Side-chain replacements in an antibody against a BrnT family toxin

An arginine near the C-terminus of the target, a BrnT family toxin, sat between two aspartates of the starting antibody Fv. All structures described here were computed, and the binding outcomes are predictions drawn from them, not measurements.

Target sequence: MKFVWDEHKNQINIKKHGVSFDEAKEVFDGSPLVYFDVDSSLNEDRYIAIGFSGARLLAVAFVNRDAGTTRIISARKALKSEEKRYGRGY

Starting antibody: VH: QVHLQQSGAELLRPGTSVKMSCKASGYTGPLAVFGWTKQRPGHGLEWIGDILPKYDDINYNEKFKGKATLTADKSSSTAYMQFSSLTSEDSAIYYCARESPPEGGRPYGDYWGQGTSVTVSS VL: DIILTQDELSNPVTSGESVSISCRSSKSLMLSEWNTLLNWFLQRPGQSPQLLIYLASKRASGVSDRFSGSGSGTDFTLEISRVKAEDVGVYYCQQALEIPLTFGGGTKLEIK

In silico complex, binder last:
């Protein structure tokens, strides 16, 4: 899987959430729970991946692009509801 | 490595209740979910419900609501299931299992207890 | 409730053969293109169930590469290559898409 992102957005994300997009891509090394993000899918289909980056659980917003490229939009620590969903897998 | 040790076999009278336990040893992670499954000969496997002890968050199969009560003791890493108003239909083997993926992005591993045999005398 | 249907094996299984076990779901189990929430378990005689395959196609830790899962949406297959005596037991599929979680009726594997 190939990753791309806007470096300016990465710096904003680090400041706002304490998560870099380099850390966020580690979520995809495991078995993340991935679902369609209805609230954010306006002009392109957006997804949320919930998974671990080492010891902490993250929620990573992303879009798929052609040729198997994944664009990271934002990343943050998982919310309580997302932790519950991930723990169950449903 | 995780190990799930369940409480011993029970022989019970109709109309009584039983509380069985499932103690986890080894690393289970903060998001471990413990599920309970019933097995009777000829009836296959039936999911009863699960509990996420971190948040005391419980889901039940509607079929078992009012019959089963799931609890957990976080300090002892032990999950419990209590059945009330026992009938002969409750005679079965009851399994606990860990239903969540391992913490740290490792491949999902599933761990099952050895089962608790419950016999309700008619 | 999501109903999972498993067929009985129609042919005798000889040690060393390959066998396919089917599971059909009354509803698509695809949550996303990354997550299809179908698991496979083996219950050997007198033992607890053991997870073999999760997310339709991923082998659980310590499971032989003789086991592989495939399928999408509603139709799933567990493939067992070079069947051994230790593979005897009942194979269950299970959906984890919605509550109540449900199991298929099981497919018994015997060696002749």
């Amino acid at each position: 899987m190939k990753f791309v992102w806007d470096e300016h957005k990465n710096q904003i994300n680090i400041k706002k959430h304490g998560v870099s997009f380099d850390e966020a891509k580690e979520v995809f090394d495991g078995s993340p729970l991935v679902y369609f993000d209805v609230d954010s899918s306006l002009n392109e289909d957006r997804y949320i991946a919930i998974g671990f980056s080492g010891a902490r659980l993250l929620a990573v917003a992303f879009v798929n692009r052609d040729a198997g490229t994944t664009r990271i939009i934002s990343a943050r620590k998982a919310l309580k509801s997302e932790e519950k969903r991930y723990g169950r897998g449903y | 490595q995780v190990h799930l040790q369940q409480s011993g076999a029970e022989l019970l009278r109709p109309g009584t209740s039983v509380k069985m336990s499932c103690k986890a040893s080894g690393y289970t992670g903060p998001l471990a979910v413990f599920g309970w499954t019933k097995q009777r000969p000829g009836h296959g496997l039936e999911w009863i419900g699960d509990i996420l002890p971190k948040y005391d968050d419980i889901n039940y199969n509607e079929k078992f609501k009012g019959k089963a009560t799931l609890t957990a003791d976080k300090s002892s890493s032990t999950a419990y299931m209590q059945f009330s108003s026992l009938t002969s239909e409750d005679s079965a083997i009851y399994y606990c299992a860990r239903e969540s993926p391992p913490e740290g992005g490792r491949p999902y591993g599933d761990y099952w207890g050895q089962g608790t045999s419950v016999t309700v005398s008619s | 409730d999501i109903i999972l249907t498993q067929d009985e094996l129609s042919n005798p299984v000889t040690s060393g053969e390959s066998v396919s076990i089917s599971c059909r779901s009354s509803k698509s189990l695809m949550l996303s293109e990354w997550n299809t929430l179908l698991n496979w378990f083996l219950q050997r005689p007198g033992q607890s169930p053991q997870l073999l395959i999760y997310l339709a196609s991923k082998r659980a830790s310590g499971v032989s590469d003789r086991f592989s899962g495939s399928g999408s949406g509603t139709d799933f297959t567990l493939e067992i290559s070079r069947v051994k005596a230790e593979d005897v037991g009942v194979y269950y599929c299970q959906q984890a898409l919605e509550i109540p979680l449900t199991f298929g009726g099981g497919t018994k594997l015997e060696i002749k």

Numbering runs sequentially along each chain. Antibody residues are marked heavy-chain or light-chain, and the rest belong to the toxin. Each mutant was made from, and compared with, the best design so far, called the template.

Heavy-chain D57F replaced a CDR-H2 aspartate that formed salt bridges with toxin Lys84 and Arg88 and a backbone hydrogen bond with Arg88. The predicted interface was far worse than the template's. The mutant could not be placed reliably, probably because a bulky, neutral ring cannot pair with those two positive charges.

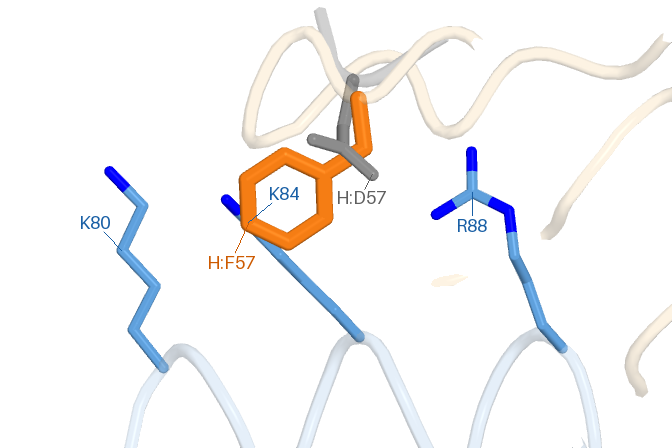
Heavy-chain D57F is overlaid on the template's pose near Lys80, Lys84 and Arg88, with the old side chain gray, the new one orange and toxin residues blue. Each close-up shows one of several predicted models, with close polar atoms joined by dashes; the description keeps to bonds found in a majority of the models.

Heavy-chain D50N + heavy-chain N59W + light-chain L37I changed two hydrogen-bond partners of Tyr90, the first also salt-bridged to Arg88, and a leucine that grazed Gly89. Modeling suggested that the antibody lost affinity. The pose shifted, the tryptophan lay against Arg88, and the other new residues made no lasting contact. Heavy-chain Asp57 also lost its bridge to Lys84, so weaker charge pairing plausibly contributed.

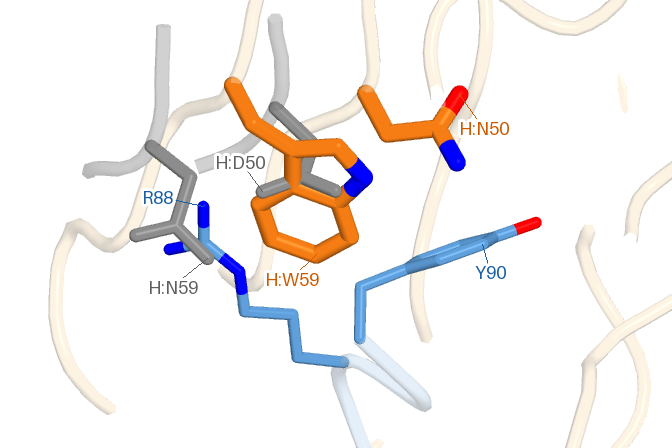
Heavy-chain D50N + N59W is shown with toxin Arg88 and Tyr90.

Light-chain N35F removed a CDR-L1 asparagine that touched Leu33 and hydrogen-bonded to the backbone of Pro32 and Val34. Predicted affinity slipped. No dependable pose emerged, perhaps because phenylalanine cannot supply those bonds.

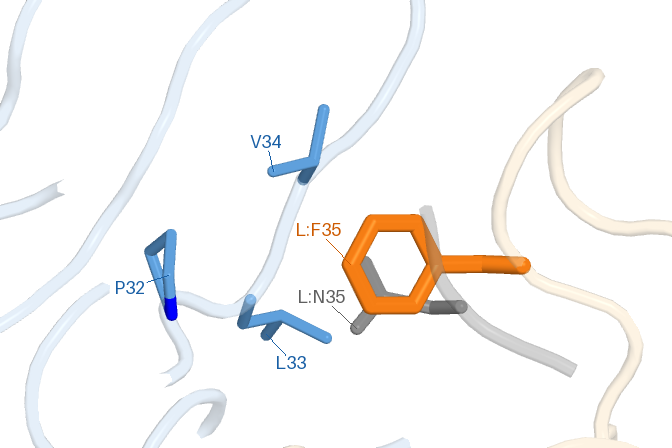
Light-chain N35F is shown with toxin Pro32, Leu33 and Val34.

Light-chain A96S added a hydroxyl to a CDR-L3 residue that just reached Gly89 and Tyr90. Modeled binding was judged about equivalent, and the template was kept. Serine made the same marginal contacts, suggesting room for either small residue.

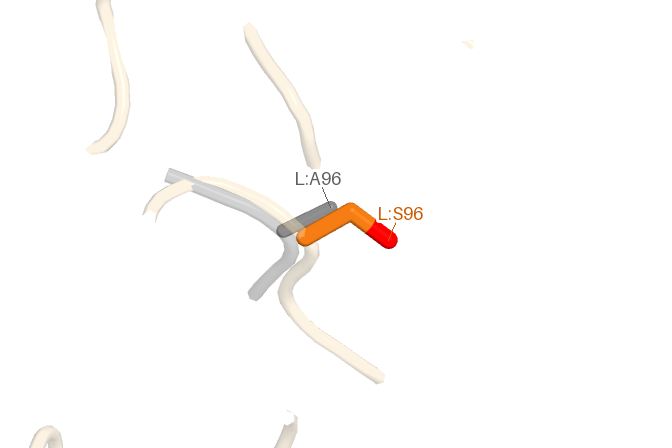
Light-chain A96S is shown with no toxin residue close enough to draw.

Heavy-chain G109Q + light-chain L29V + light-chain L37F altered two residues without stable toxin contacts and the CDR-L1 leucine beside Gly89. The prediction was better binding, and this mutant became the template. The phenylalanine rested against Leu33 and Gly89, while the other two stayed out of contact. Elsewhere, heavy-chain Asn59 gained packing with Tyr90, and heavy-chain Val33 and Ser100 loosened their contacts. The larger ring may have filled a nonpolar gap, but it was never tested alone.

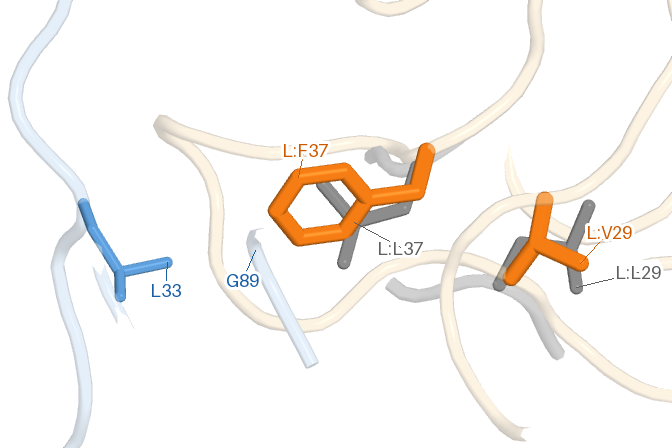
Light-chain L29V + L37F is shown with toxin Leu33 and Gly89.

Heavy-chain Y55V + heavy-chain E103H + light-chain N35S changed a tyrosine lying across Lys80, Glu83 and Lys84, a glutamate against Phe52, and the backbone-binding asparagine. Together they seemed to diminish computed affinity greatly. No trustworthy pose was found, though valine and serine may have been too short to reach the old partners.

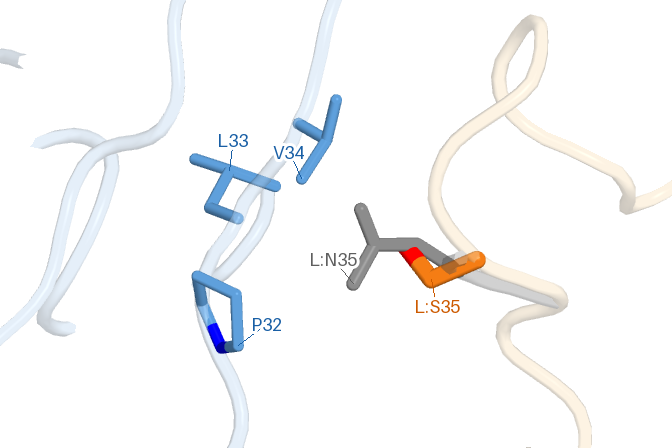
Light-chain N35S is overlaid on the template's pose near toxin Pro32, Leu33 and Val34.

Heavy-chain D57L + P101T + G104E replaced the aspartate bridging Lys84 and Arg88, a CDR-H3 proline against Tyr86 and Gly87, and a glycine skimming Phe52 and Gly54. The predicted interface was much poorer than the template's. Its geometry was uncertain, but the result fit the earlier cost of removing that negative charge.

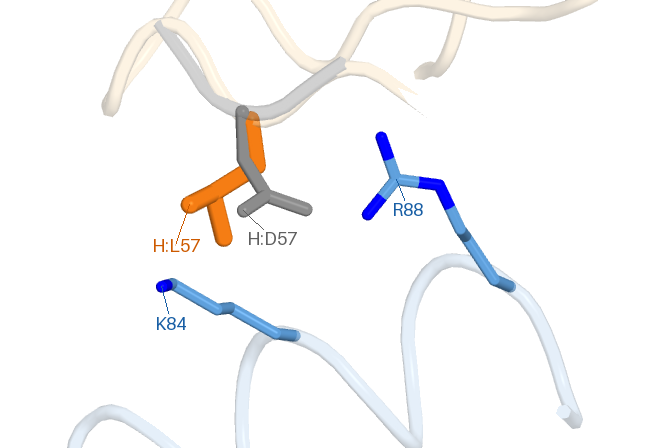
Heavy-chain D57L is overlaid on the template's pose near toxin Lys84 and Arg88.

Heavy-chain Y55L exchanged the CDR-H2 tyrosine that covered Lys80, Glu83 and Lys84 and hydrogen-bonded to Glu83. Modeling indicated a loss of affinity. Leucine touched all three residues but made no hydrogen bond, which suggests that the hydroxyl, and perhaps the ring, mattered.

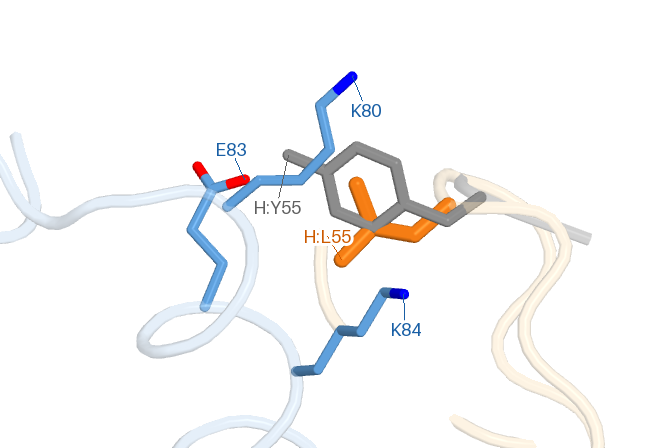
Heavy-chain Y55L is shown with toxin Lys80, Glu83 and Lys84.

Heavy-chain D50E + light-chain L31N + light-chain Y54N lengthened the acid holding Arg88 and Tyr90, and replaced a leucine against Leu33 and a framework tyrosine without stable contact. Expected affinity fell. Glutamate kept the salt bridge and hydrogen bond, although heavy-chain Asn59 lost its packing with Tyr90. Light-chain Asn31 left Leu33 and only brushed Val34, Tyr35 and Arg85. Lost nonpolar contact could be responsible, as could the framework change.

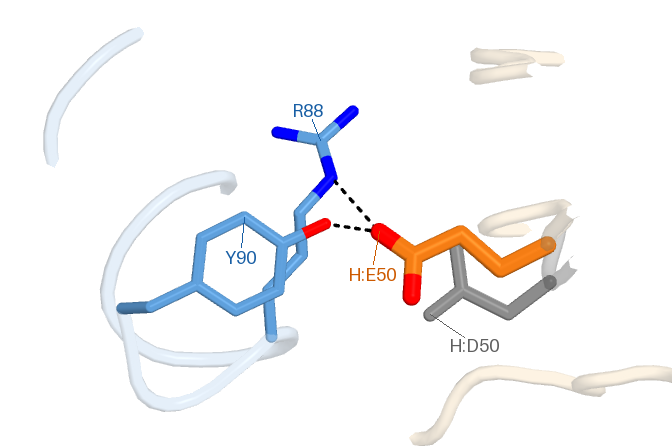
Heavy-chain D50E is shown with toxin Arg88 and Tyr90.

Heavy-chain Y55E put an acid in place of the tyrosine bonded to Glu83. Computed binding was judged far worse. The antibody found no reliable placement, possibly because repulsion from Glu83 added to the loss of the ring and hydroxyl.

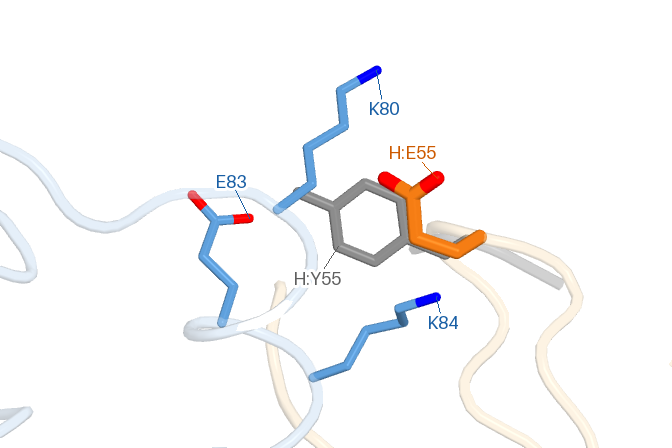
Heavy-chain Y55E is shown with toxin Lys80, Glu83 and Lys84.

Heavy-chain I51T + heavy-chain N59D + light-chain I99L changed one residue grazing Arg88 and two pressed against Tyr90. The forecast was much weaker binding. The fit around Tyr90 may have suffered, but without a credible pose the cause stayed open.

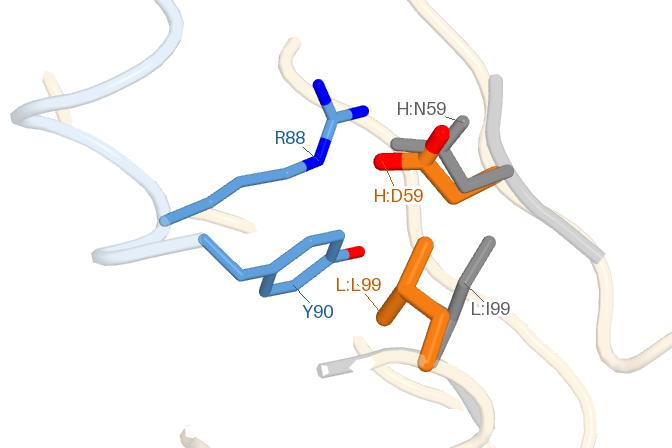
Heavy-chain N59D + light-chain I99L is overlaid on the template's pose near toxin Arg88 and Tyr90.

Heavy-chain N59I changed only the asparagine that touched and hydrogen-bonded to Tyr90. It seemed to leave predicted affinity about intact and was not carried forward. Isoleucine leaned on Arg88 instead, so the bond was apparently dispensable or offset by new packing.

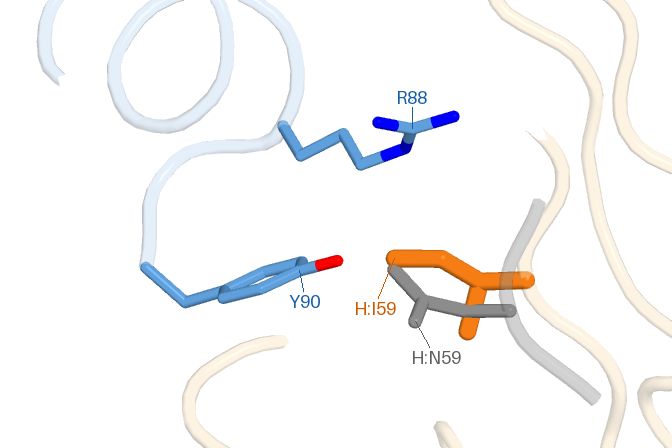
Heavy-chain N59I is shown with toxin Arg88 and Tyr90.

Light-chain N35G + F37P + L97D removed the backbone-binding asparagine, the ring against Leu33 and Gly89, and a leucine at the edge of Tyr90. The modeled interface was far worse than the template's. No clear pose remained, and glycine and proline may have reshaped CDR-L1 as well as stripping its contacts.

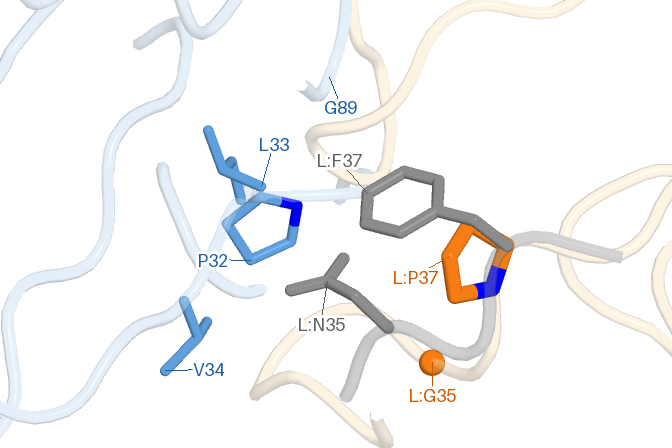
Light-chain N35G + F37P is overlaid on the template's pose near toxin Pro32, Leu33, Val34 and Gly89.

Heavy-chain P101V + heavy-chain E103P + light-chain W34F altered the proline on Tyr86 and Gly87, the glutamate on Phe52, and a tryptophan touching Met1, Phe28 and Val34. Modeling suggested a large loss of affinity. The new contacts could not be established, but moving a proline may have distorted CDR-H3, and the smaller ring offered less surface.

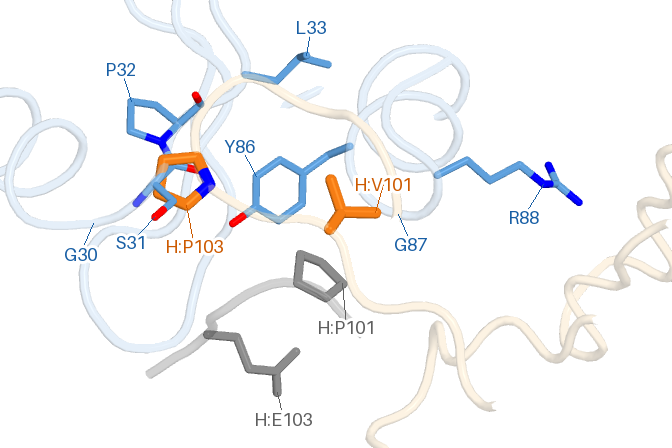
Heavy-chain P101V + E103P is overlaid on the template's pose near toxin Gly30 to Leu33 and Tyr86 to Arg88.

Light-chain Y54G removed the side chain of the framework tyrosine, which had no persistent toxin contact. Predicted affinity dropped. Glycine made no contact either, but light-chain Leu31 lost its packing with Leu33, even as light-chain Trp34 and heavy-chain Val33 gained contacts. The tyrosine may have supported the binding loops indirectly.

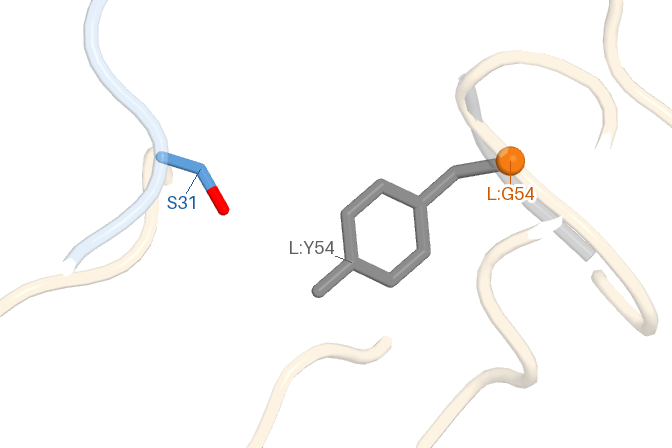
Light-chain Y54G is shown with toxin Ser31.

Heavy-chain D110Y replaced a CDR-H3 aspartate that likewise had no persistent toxin contact. Modeled binding was judged better, and this mutant became the template. The tyrosine did not engage the toxin either, so the contacts do not explain the gain.

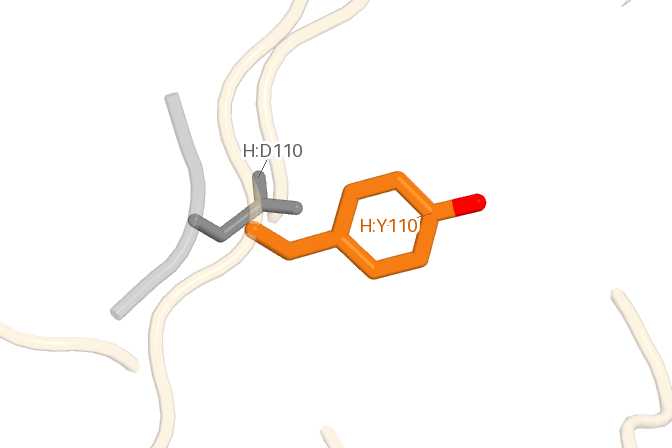
Heavy-chain D110Y is shown with no toxin residue close enough to draw.

Heavy-chain V33L + Y55E + E103L changed a valine brushing Gly87 and Arg88, the tyrosine bonded to Glu83, and the glutamate against Phe52. The prediction was far weaker binding. No reliable pose appeared, as with heavy-chain Y55E alone, so little could be inferred about the other two replacements.

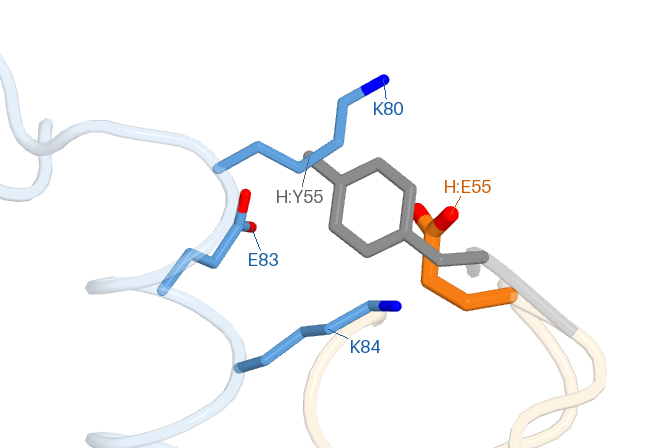
Heavy-chain Y55E is shown with toxin Lys80, Glu83 and Lys84.

The best design overall carried heavy-chain G109Q + D110Y and light-chain L29V + L37F. It was predicted to bind far better than the starting antibody, with moderate confidence in its modeled interface.

Final antibody: VH: QVHLQQSGAELLRPGTSVKMSCKASGYTGPLAVFGWTKQRPGHGLEWIGDILPKYDDINYNEKFKGKATLTADKSSSTAYMQFSSLTSEDSAIYYCARESPPEGGRPYQYYWGQGTSVTVSS VL: DIILTQDELSNPVTSGESVSISCRSSKSVMLSEWNTFLNWFLQRPGQSPQLLIYLASKRASGVSDRFSGSGSGTDFTLEISRVKAEDVGVYYCQQALEIPLTFGGGTKLEIK

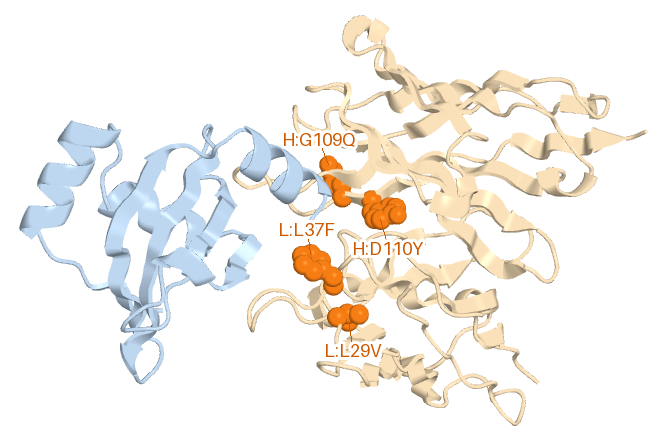
The final complex is shown with the toxin pale blue, the antibody pale orange and the side chains that differ from the start as orange spheres.

Along the toxin's C-terminal helix, the predictions favored acids at heavy-chain positions 50 and 57, both pairing with Arg88 and the latter also with Lys84. They favored heavy-chain Tyr55 for packing and hydrogen bonding at Glu83, where leucine did worse and glutamate much worse. Heavy-chain Pro101 lay against Tyr86 and Gly87, and light-chain Ile99 and Leu101 against Tyr90, although none was tested alone.

Around toxin Pro32 to Val34, the predictions favored light-chain Asn35 for backbone hydrogen bonds. The best design surrounded it with large nonpolar side chains, light-chain Leu31, Trp34 and Phe37, whose individual contributions were not separated. Light-chain position 96 tolerated serine, and heavy-chain position 59 tolerated isoleucine. Outside direct contact, tyrosine was preferred at light-chain position 54 and heavy-chain position 110. The models argued against neutralizing the acids around Arg88, placing an acid beside Glu83, removing the backbone-binding amide, or assuming that a residue without contacts is free to change.